The binder covered a patch of strands and loops on a DUF1905 domain-containing protein from Alphaproteobacteria, a surface rich in aromatic side chains that also presented arginine and lysine.

Target sequence: MRYEFESELWMWKSPDAPASWRFVTLPKDVSQAIRTLTPLRNGFGSLRVSATVGKTTWKTSLFPSKEQGAFLLPMKADVRKKEKLSDGDMVKVAVELDF

Starting nanobody (VHH): EVQLLESGGGEVQPGGSLRLSCAASGFTFPPLLMSWYRQAPGKQREWVSTIFLFGVTNYAESVKGRFTISRDNAKNTLYLQMSSLRAEDTAVYYCAALRRKSEDDYEIRPSDPLYWGQGTLVTVKP

Folding the sequences together gives this model.
């Protein structure tokens, strides 16, 4: 129920708003394993997790991206500041499914 | 007070198009996600489409390629562009939204209720 991986921090601008969002993309094999364990419910296709980067752990949700065939993990501003992360950094991440 | 108000329903011929709107008010933060659901007579309410705050979209298989969901976060308005309509699309269409607890809240909690609109009827004539 715990997955560890390394992925790039990237920025996505919302087409509907001026705000920009930061994510890491879960590897496709990790995303597939999670999908197998937790089939989609109520049409959302998202999953609550505890995420850990460096010394910081926080609760959030994984969001499916059909275009990427993978889950996206939102990288909150306070986490990015505390762990000194910038767009383009390779980030070591752990996610634990919150059943 | 949170309110969701759907509009744009009506009667249409097969193959026709309609655009539904859902005006949202009373949210301190733009909703984390907004969705369309529909309920045909005698059937259970079914999910149609979801758009997240950051713009990622998902669709039920039955509407892919025919329906397009979008949102305008500045106006707090959700849209559903429906095209190539079929008789099986006849239903009351409901707008739903998931409230956020803070500006940086991206958690979807099973205990958090969706907020619902009153619905707008779409009828596709035989």
């Amino acid at each position: 129920m715990r997955y560890e991986f390394e992925s790039e921090l990237w920025m996505w601008k919302s087409p509907d708003a001026p705000a920009s969002w930061r994510f890491v993309t879960l590897p496709k094999d990790v995303s597939q394993a999670i999908r197998t364990l937790t089939p989609l419910r109520n049409g959302f296709g998202s999953l609550r997790v505890s995420a850990t980067v460096g010394k910081t752990t926080w609760k959030t949700s994984l969001f499916p991206s059909k275009e990427q065939g993978a889950f996206l993990l939102p990288m909150k501003a306070d986490v990015r500041k505390k762990e000194k992360l910038s767009d383009g950094d390779m980030v070591k991440v752990a996610v634990e499914l919150d059943f | 007070e949170v309110q969701l108000l759907e509009s744009g329903g009506g009667e249409v011929q097969p193959g026709g198009s309609l655009r539904l709107s859902c005006a949202a008010s009373g949210f301190t933060f733009p909703p984390l996600l907004m969705s369309w659901y529909r309920q045909a007579p005698g059937k259970q309410r079914e999910w149609v489409s979801t758009i997240f705050l950051f713009g990622v979209t998902n669709y039920a298989e039955s509407v892919k390629g025919r329906f397009t969901i979008s949102r305008d976060n500045a106006k707090n308005t959700l849209y559903l562009q429906m095209s190539s309509l079929r008789a099986e699309d006849t239903a009351v269409y409901y707008c739903a939204a998931l409230r956020r607890k803070s500006e940086d809240d991206y958690e979807i909690r099973p205990s958090d209720p969706l907020y619902w609109g009153q619905g707008t009827l779409v009828t596709v004539k035989p």

Residues are numbered sequentially along each chain, not by an antibody scheme. All complexes were modelled, and the outcomes drawn from them are predictions rather than measurements. Each variant was made from, and compared with, the best design so far, called the incumbent.

## Variant 1

Editing CDR2 with F54->Y and V56->P gave a predicted loss. Binder F54 had nestled among target W12, W21, F23 and F63, while V56 only grazed the surface. The variant could not be placed reliably, leaving each edit's share unknown.

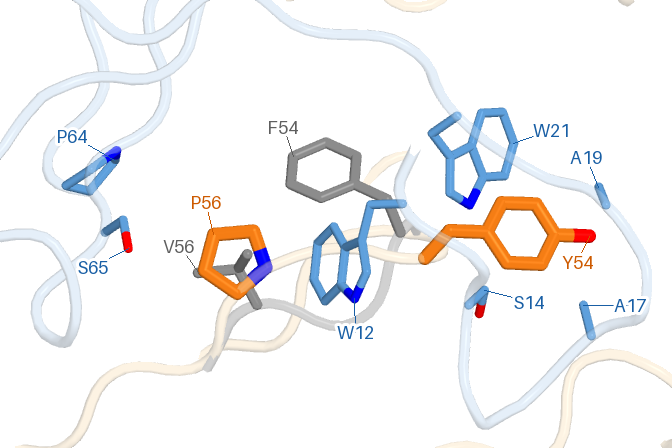
F54->Y and V56->P overlaid on the earlier pose near target W12, W21, P64 and S65, with old side chains gray, new ones orange and target residues blue. Each close-up shows one of several predicted models, with close polar atoms joined by dashes; some don't hold up in repeat predictions, and the text doesn't count them.

## Variant 2

With F54->Y and Y106->I, the design ranked far lower. Binder Y106, in CDR3, had lain against target W21, P74 and K76 and shared a backbone hydrogen bond with target S61. No dependable pose emerged, but isoleucine may have been unable to cover what the ring had.

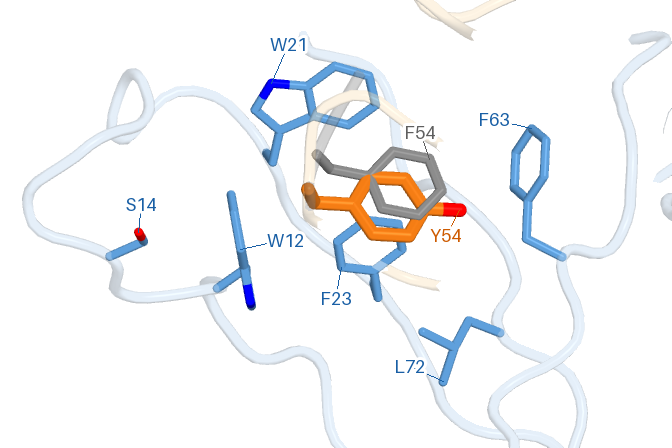
F54->Y among target W12, W21, F23 and F63.

## Variant 3

V56->R with E107->S brought a predicted loss. Binder E107 had formed a salt bridge with target R48, which neutral serine cannot do. That is a plausible cause, although the binding geometry was uncertain and the added arginine may have contributed.

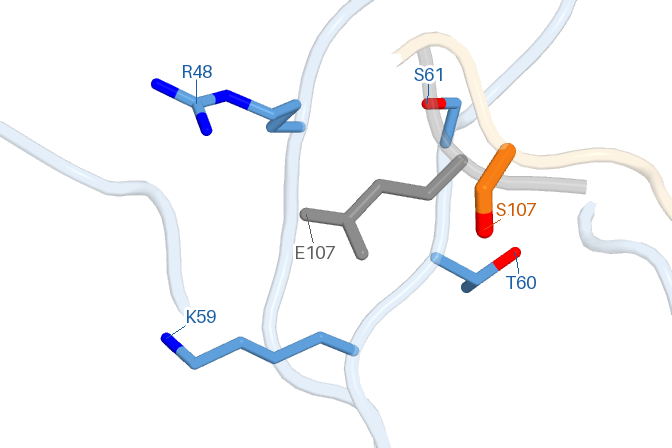
E107->S beside target R48, K59, T60 and S61.

## Variant 4

The pair L33->F and F54->Y ranked lower. Binder L33, in CDR1, had rested on target loop residue F44, so both edits enlarged side chains already in contact. Crowding was possible, but there was no trustworthy pose to show it.

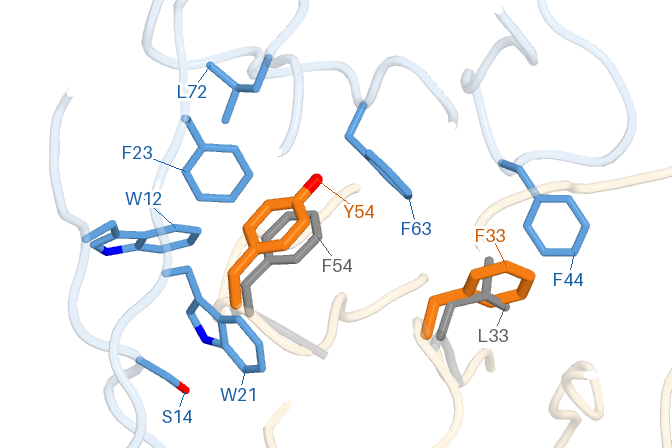
L33->F and F54->Y overlaid on the earlier pose, with target W21, F44 and F63.

## Variant 5

L53->S alone left the ranking essentially unchanged and was not kept. Serine still met target W21, as leucine had, and binder F54 gained a backbone hydrogen bond to target W12. A large hydrophobic side chain seemed dispensable at this CDR2 position.

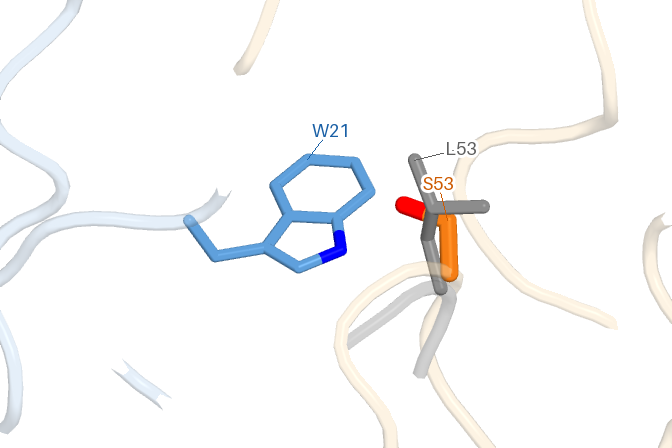
L53->S next to target W21.

## Variant 6

F52->N and L53->W together ranked about level with the incumbent, which stayed. In a shifted pose, binder N52 gave up close packing on target F63, while the tryptophan reached target D16 and A17 as well as W21. These changes may have offset each other.

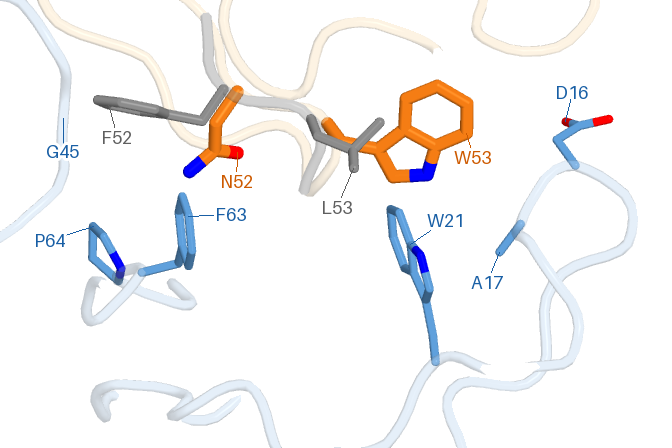
F52->N and L53->W near target D16, A17, W21 and F63, with the old binder overlaid on the new pose.

## Variant 7

A combination of F54->Y and R109->Y produced a predicted loss. Binder R109, in CDR3, had only brushed target R48, and the new contacts could not be established. Suspicion fell on the recurring tyrosine at 54, whose hydroxyl could be costly to bury among aromatic rings.

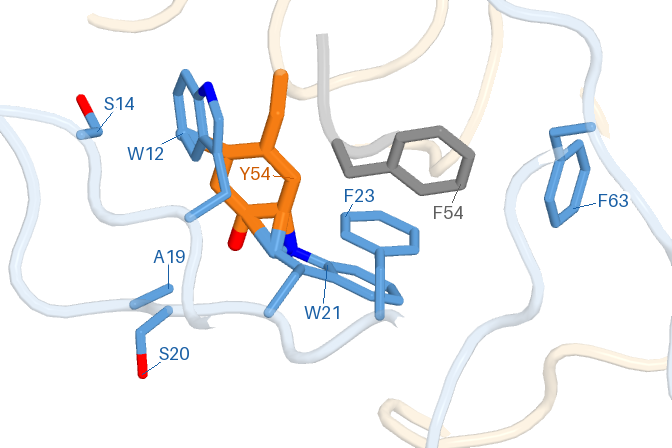
F54->Y with target W12, S14, W21, F23 and F63.

## Variant 8

F54->Y plus D104->R led to a large predicted loss. Binder D104 had sat against target K76, near the like-charged D78. Arginine might have traded repulsion from the aspartate for repulsion from the lysine, though the complex was too uncertain to confirm this.

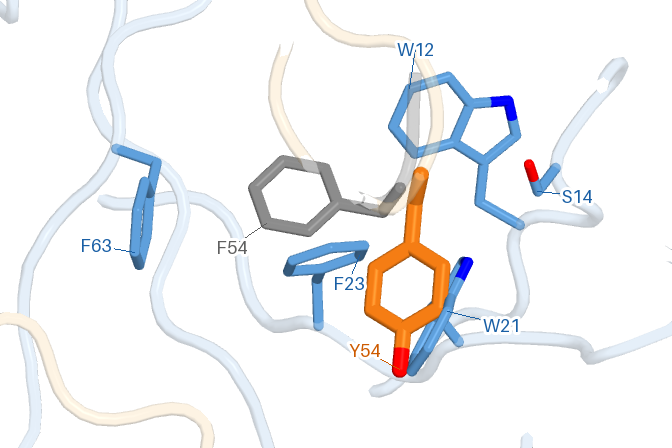
F54->Y overlaid on the earlier pose beside target W12, W21, F23 and F63.

## Variant 9

The variant carrying F54->V and Y106->H ranked lower. Both original rings had contacted target W21, and both replacements were smaller. Reduced hydrophobic coverage is a reasonable inference, but no reliable pose was available to test it.

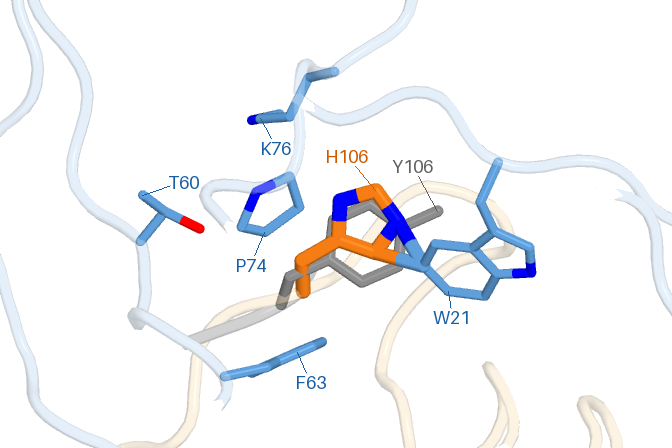
Y106->H near target W21, F63, P74 and K76.

## Variant 10

Y106->F made no appreciable difference to the ranking, and the starting design remained the incumbent. Phenylalanine kept target W21, P74 and the backbone bond to S61, while exchanging contact with target K76 for F63. The hydroxyl therefore appeared unnecessary.

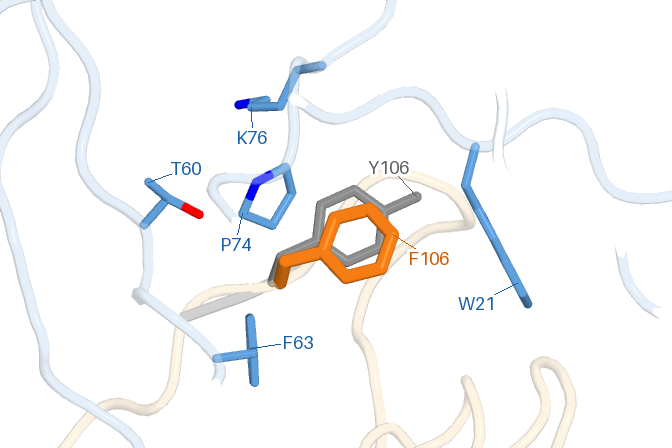
Y106->F amid target W21, F63, P74 and K76.

## Variant 11

P31->L and V56->T yielded a predicted gain, and both were carried forward. Binder T56 settled against target S65, a polar neighbour that valine had only skimmed, whereas CDR1 position 31 had no stable contact before or after. Elsewhere, binder D104 gained a hydrogen bond to the backbone of target D78, and binder F54 exchanged target W12 for P74. Neither edit could be credited alone.

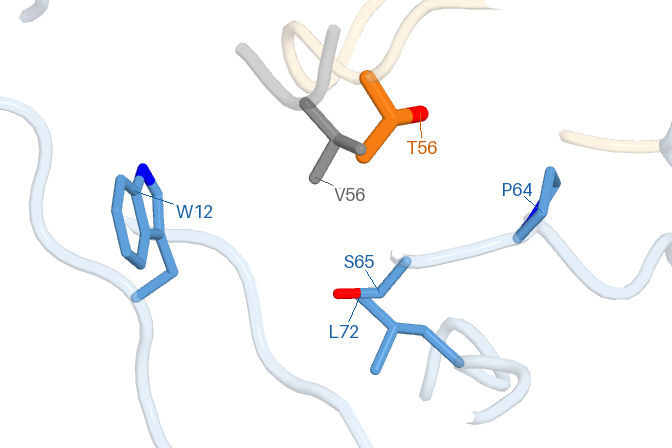
V56->T beside target P64, S65 and L72.

## Variant 12

P110->D, in CDR3, ranked lower than the new incumbent. Proline had leaned on target R48, which aspartate hardly reached despite its complementary charge. Binder N58 and D104 also lost hydrogen bonds to the target backbone, suggesting that proline's rigidity had helped organize the interface.

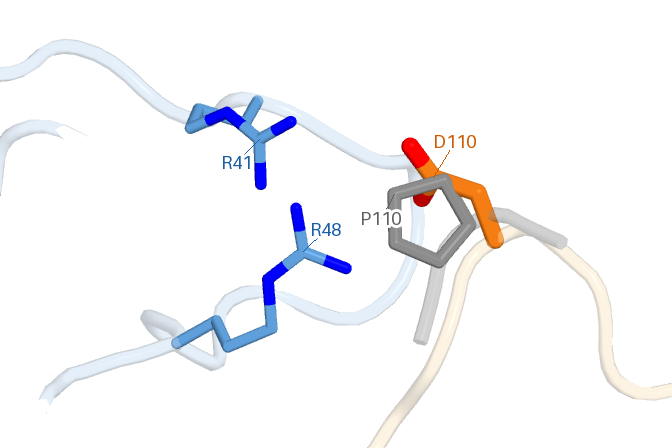
P110->D with target R41 and R48.

## Variant 13

After T56->V and E107->D, the ranking held roughly steady, and neither was adopted. The shorter acid preserved the salt bridge to target R48, so charge may have mattered more than reach. Valine lost the contact with target S65 at no evident cost.

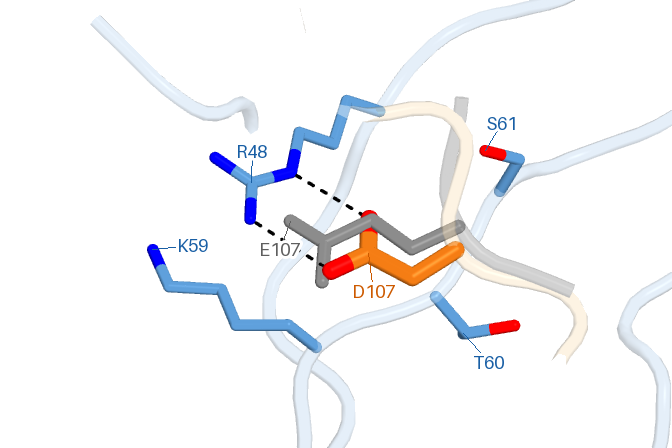
E107->D near target R48, K59 and T60.

## Variant 14

The single CDR3 edit R100->L gave a large predicted gain and entered the incumbent. Arginine had made no lasting contact, whereas leucine lay against target W21, whose broad indole ring suits a nonpolar partner. The pose shifted, bringing binder P30 onto target W12, A17 and A19 and drawing binder T50 and F52 off target F44. The benefit probably reflected this resettling as well as the new contact.

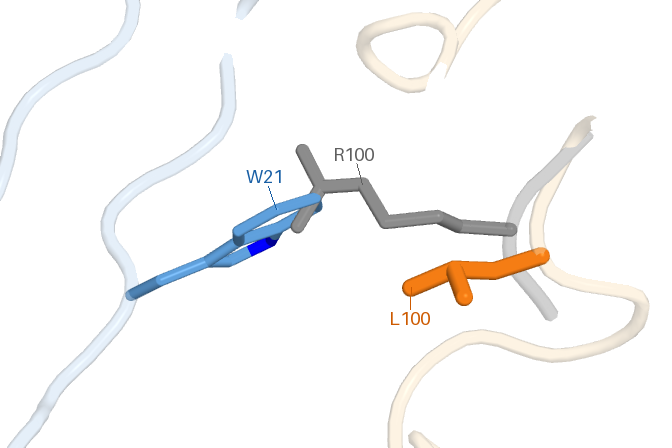
R100->L at target W21, with the old binder overlaid on the new pose.

## Variant 15

G55->E combined with P110->Q ranked far lower. In CDR2, glutamate met target W12 where glycine had only grazed target K66, and in CDR3 glutamine lost proline's light touch on target R48. The binder moved, and its P30 left target W12, A17 and A19. Replacing either glycine or proline could have reshaped a loop.

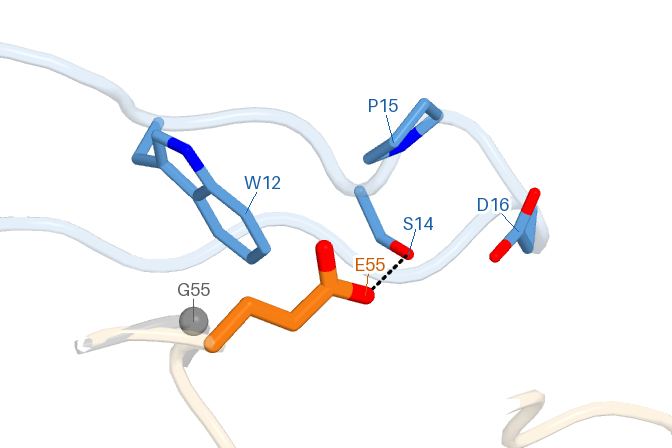
G55->E near target W12, S14, P15 and D16, with the old binder overlaid on the new pose.

## Variant 16

On its own, T56->V brought neither a predicted gain nor a loss, so threonine stayed. Valine surrendered a hydrogen bond to the backbone of target K66 but fitted against target P64, S65 and K66. In this pose, packing seemed an adequate substitute.

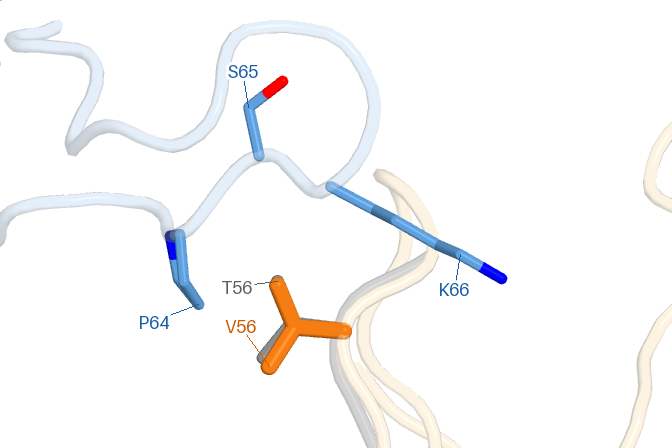
T56->V alongside target P64, S65 and K66.

## Variant 17

L32->F and F52->I resulted in a large predicted loss. Binder position 32 stayed on target F63, while position 52 left target L40 and P64 to join it. The pose shifted, separating binder P30 from target W12 and A19, perhaps through crowding around F63.

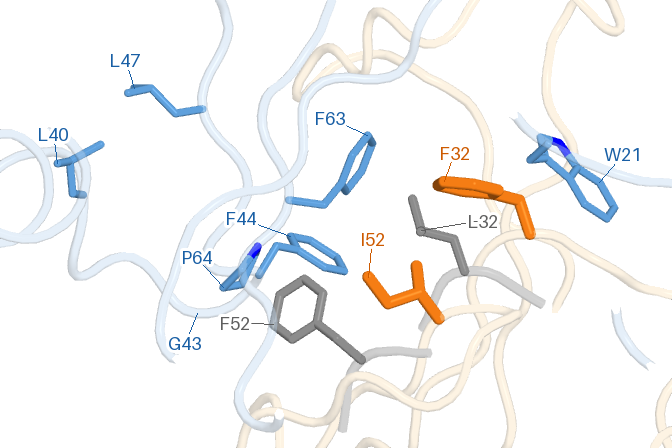
L32->F and F52->I among target L40, F44, F63 and P64.

## What the predictions favor

The best design was variant 14, which carried P31->L, V56->T and R100->L and ranked far higher than the start, with a confidently modelled interface.

Final sequence: EVQLLESGGGEVQPGGSLRLSCAASGFTFPLLLMSWYRQAPGKQREWVSTIFLFGTTNYAESVKGRFTISRDNAKNTLYLQMSSLRAEDTAVYYCAALRLKSEDDYEIRPSDPLYWGQGTLVTVKP

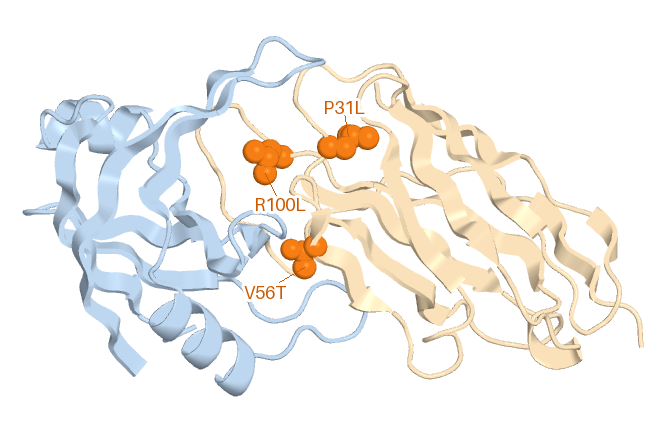
The final complex, with the target pale blue, the binder pale orange and side chains that differ from the start as orange spheres.

The predictions favored nonpolar coverage of the target's aromatic residues. Leucine at binder position 100 was the clearest case, joining P30, L53 and Y106 around target W21, while binder L32, F54 and Y106 covered target F63. Either tyrosine or phenylalanine served at 106. Polar contacts completed the interface, with an acid at binder 107 pairing with target R48 and binder D104 bonding to the backbone of target A77 and D78. Binder position 56 accepted threonine or valine, and 53 tolerated serine in the starting design.

The predictions disfavored replacing binder P110. Designs also ranked lower when they replaced F54, put isoleucine or histidine at 106, lost the acid at 107, replaced G55, or combined F32 with I52, although all of that evidence came from paired edits. The favored binder kept those residues and offered target W21 a hydrophobic partner at position 100.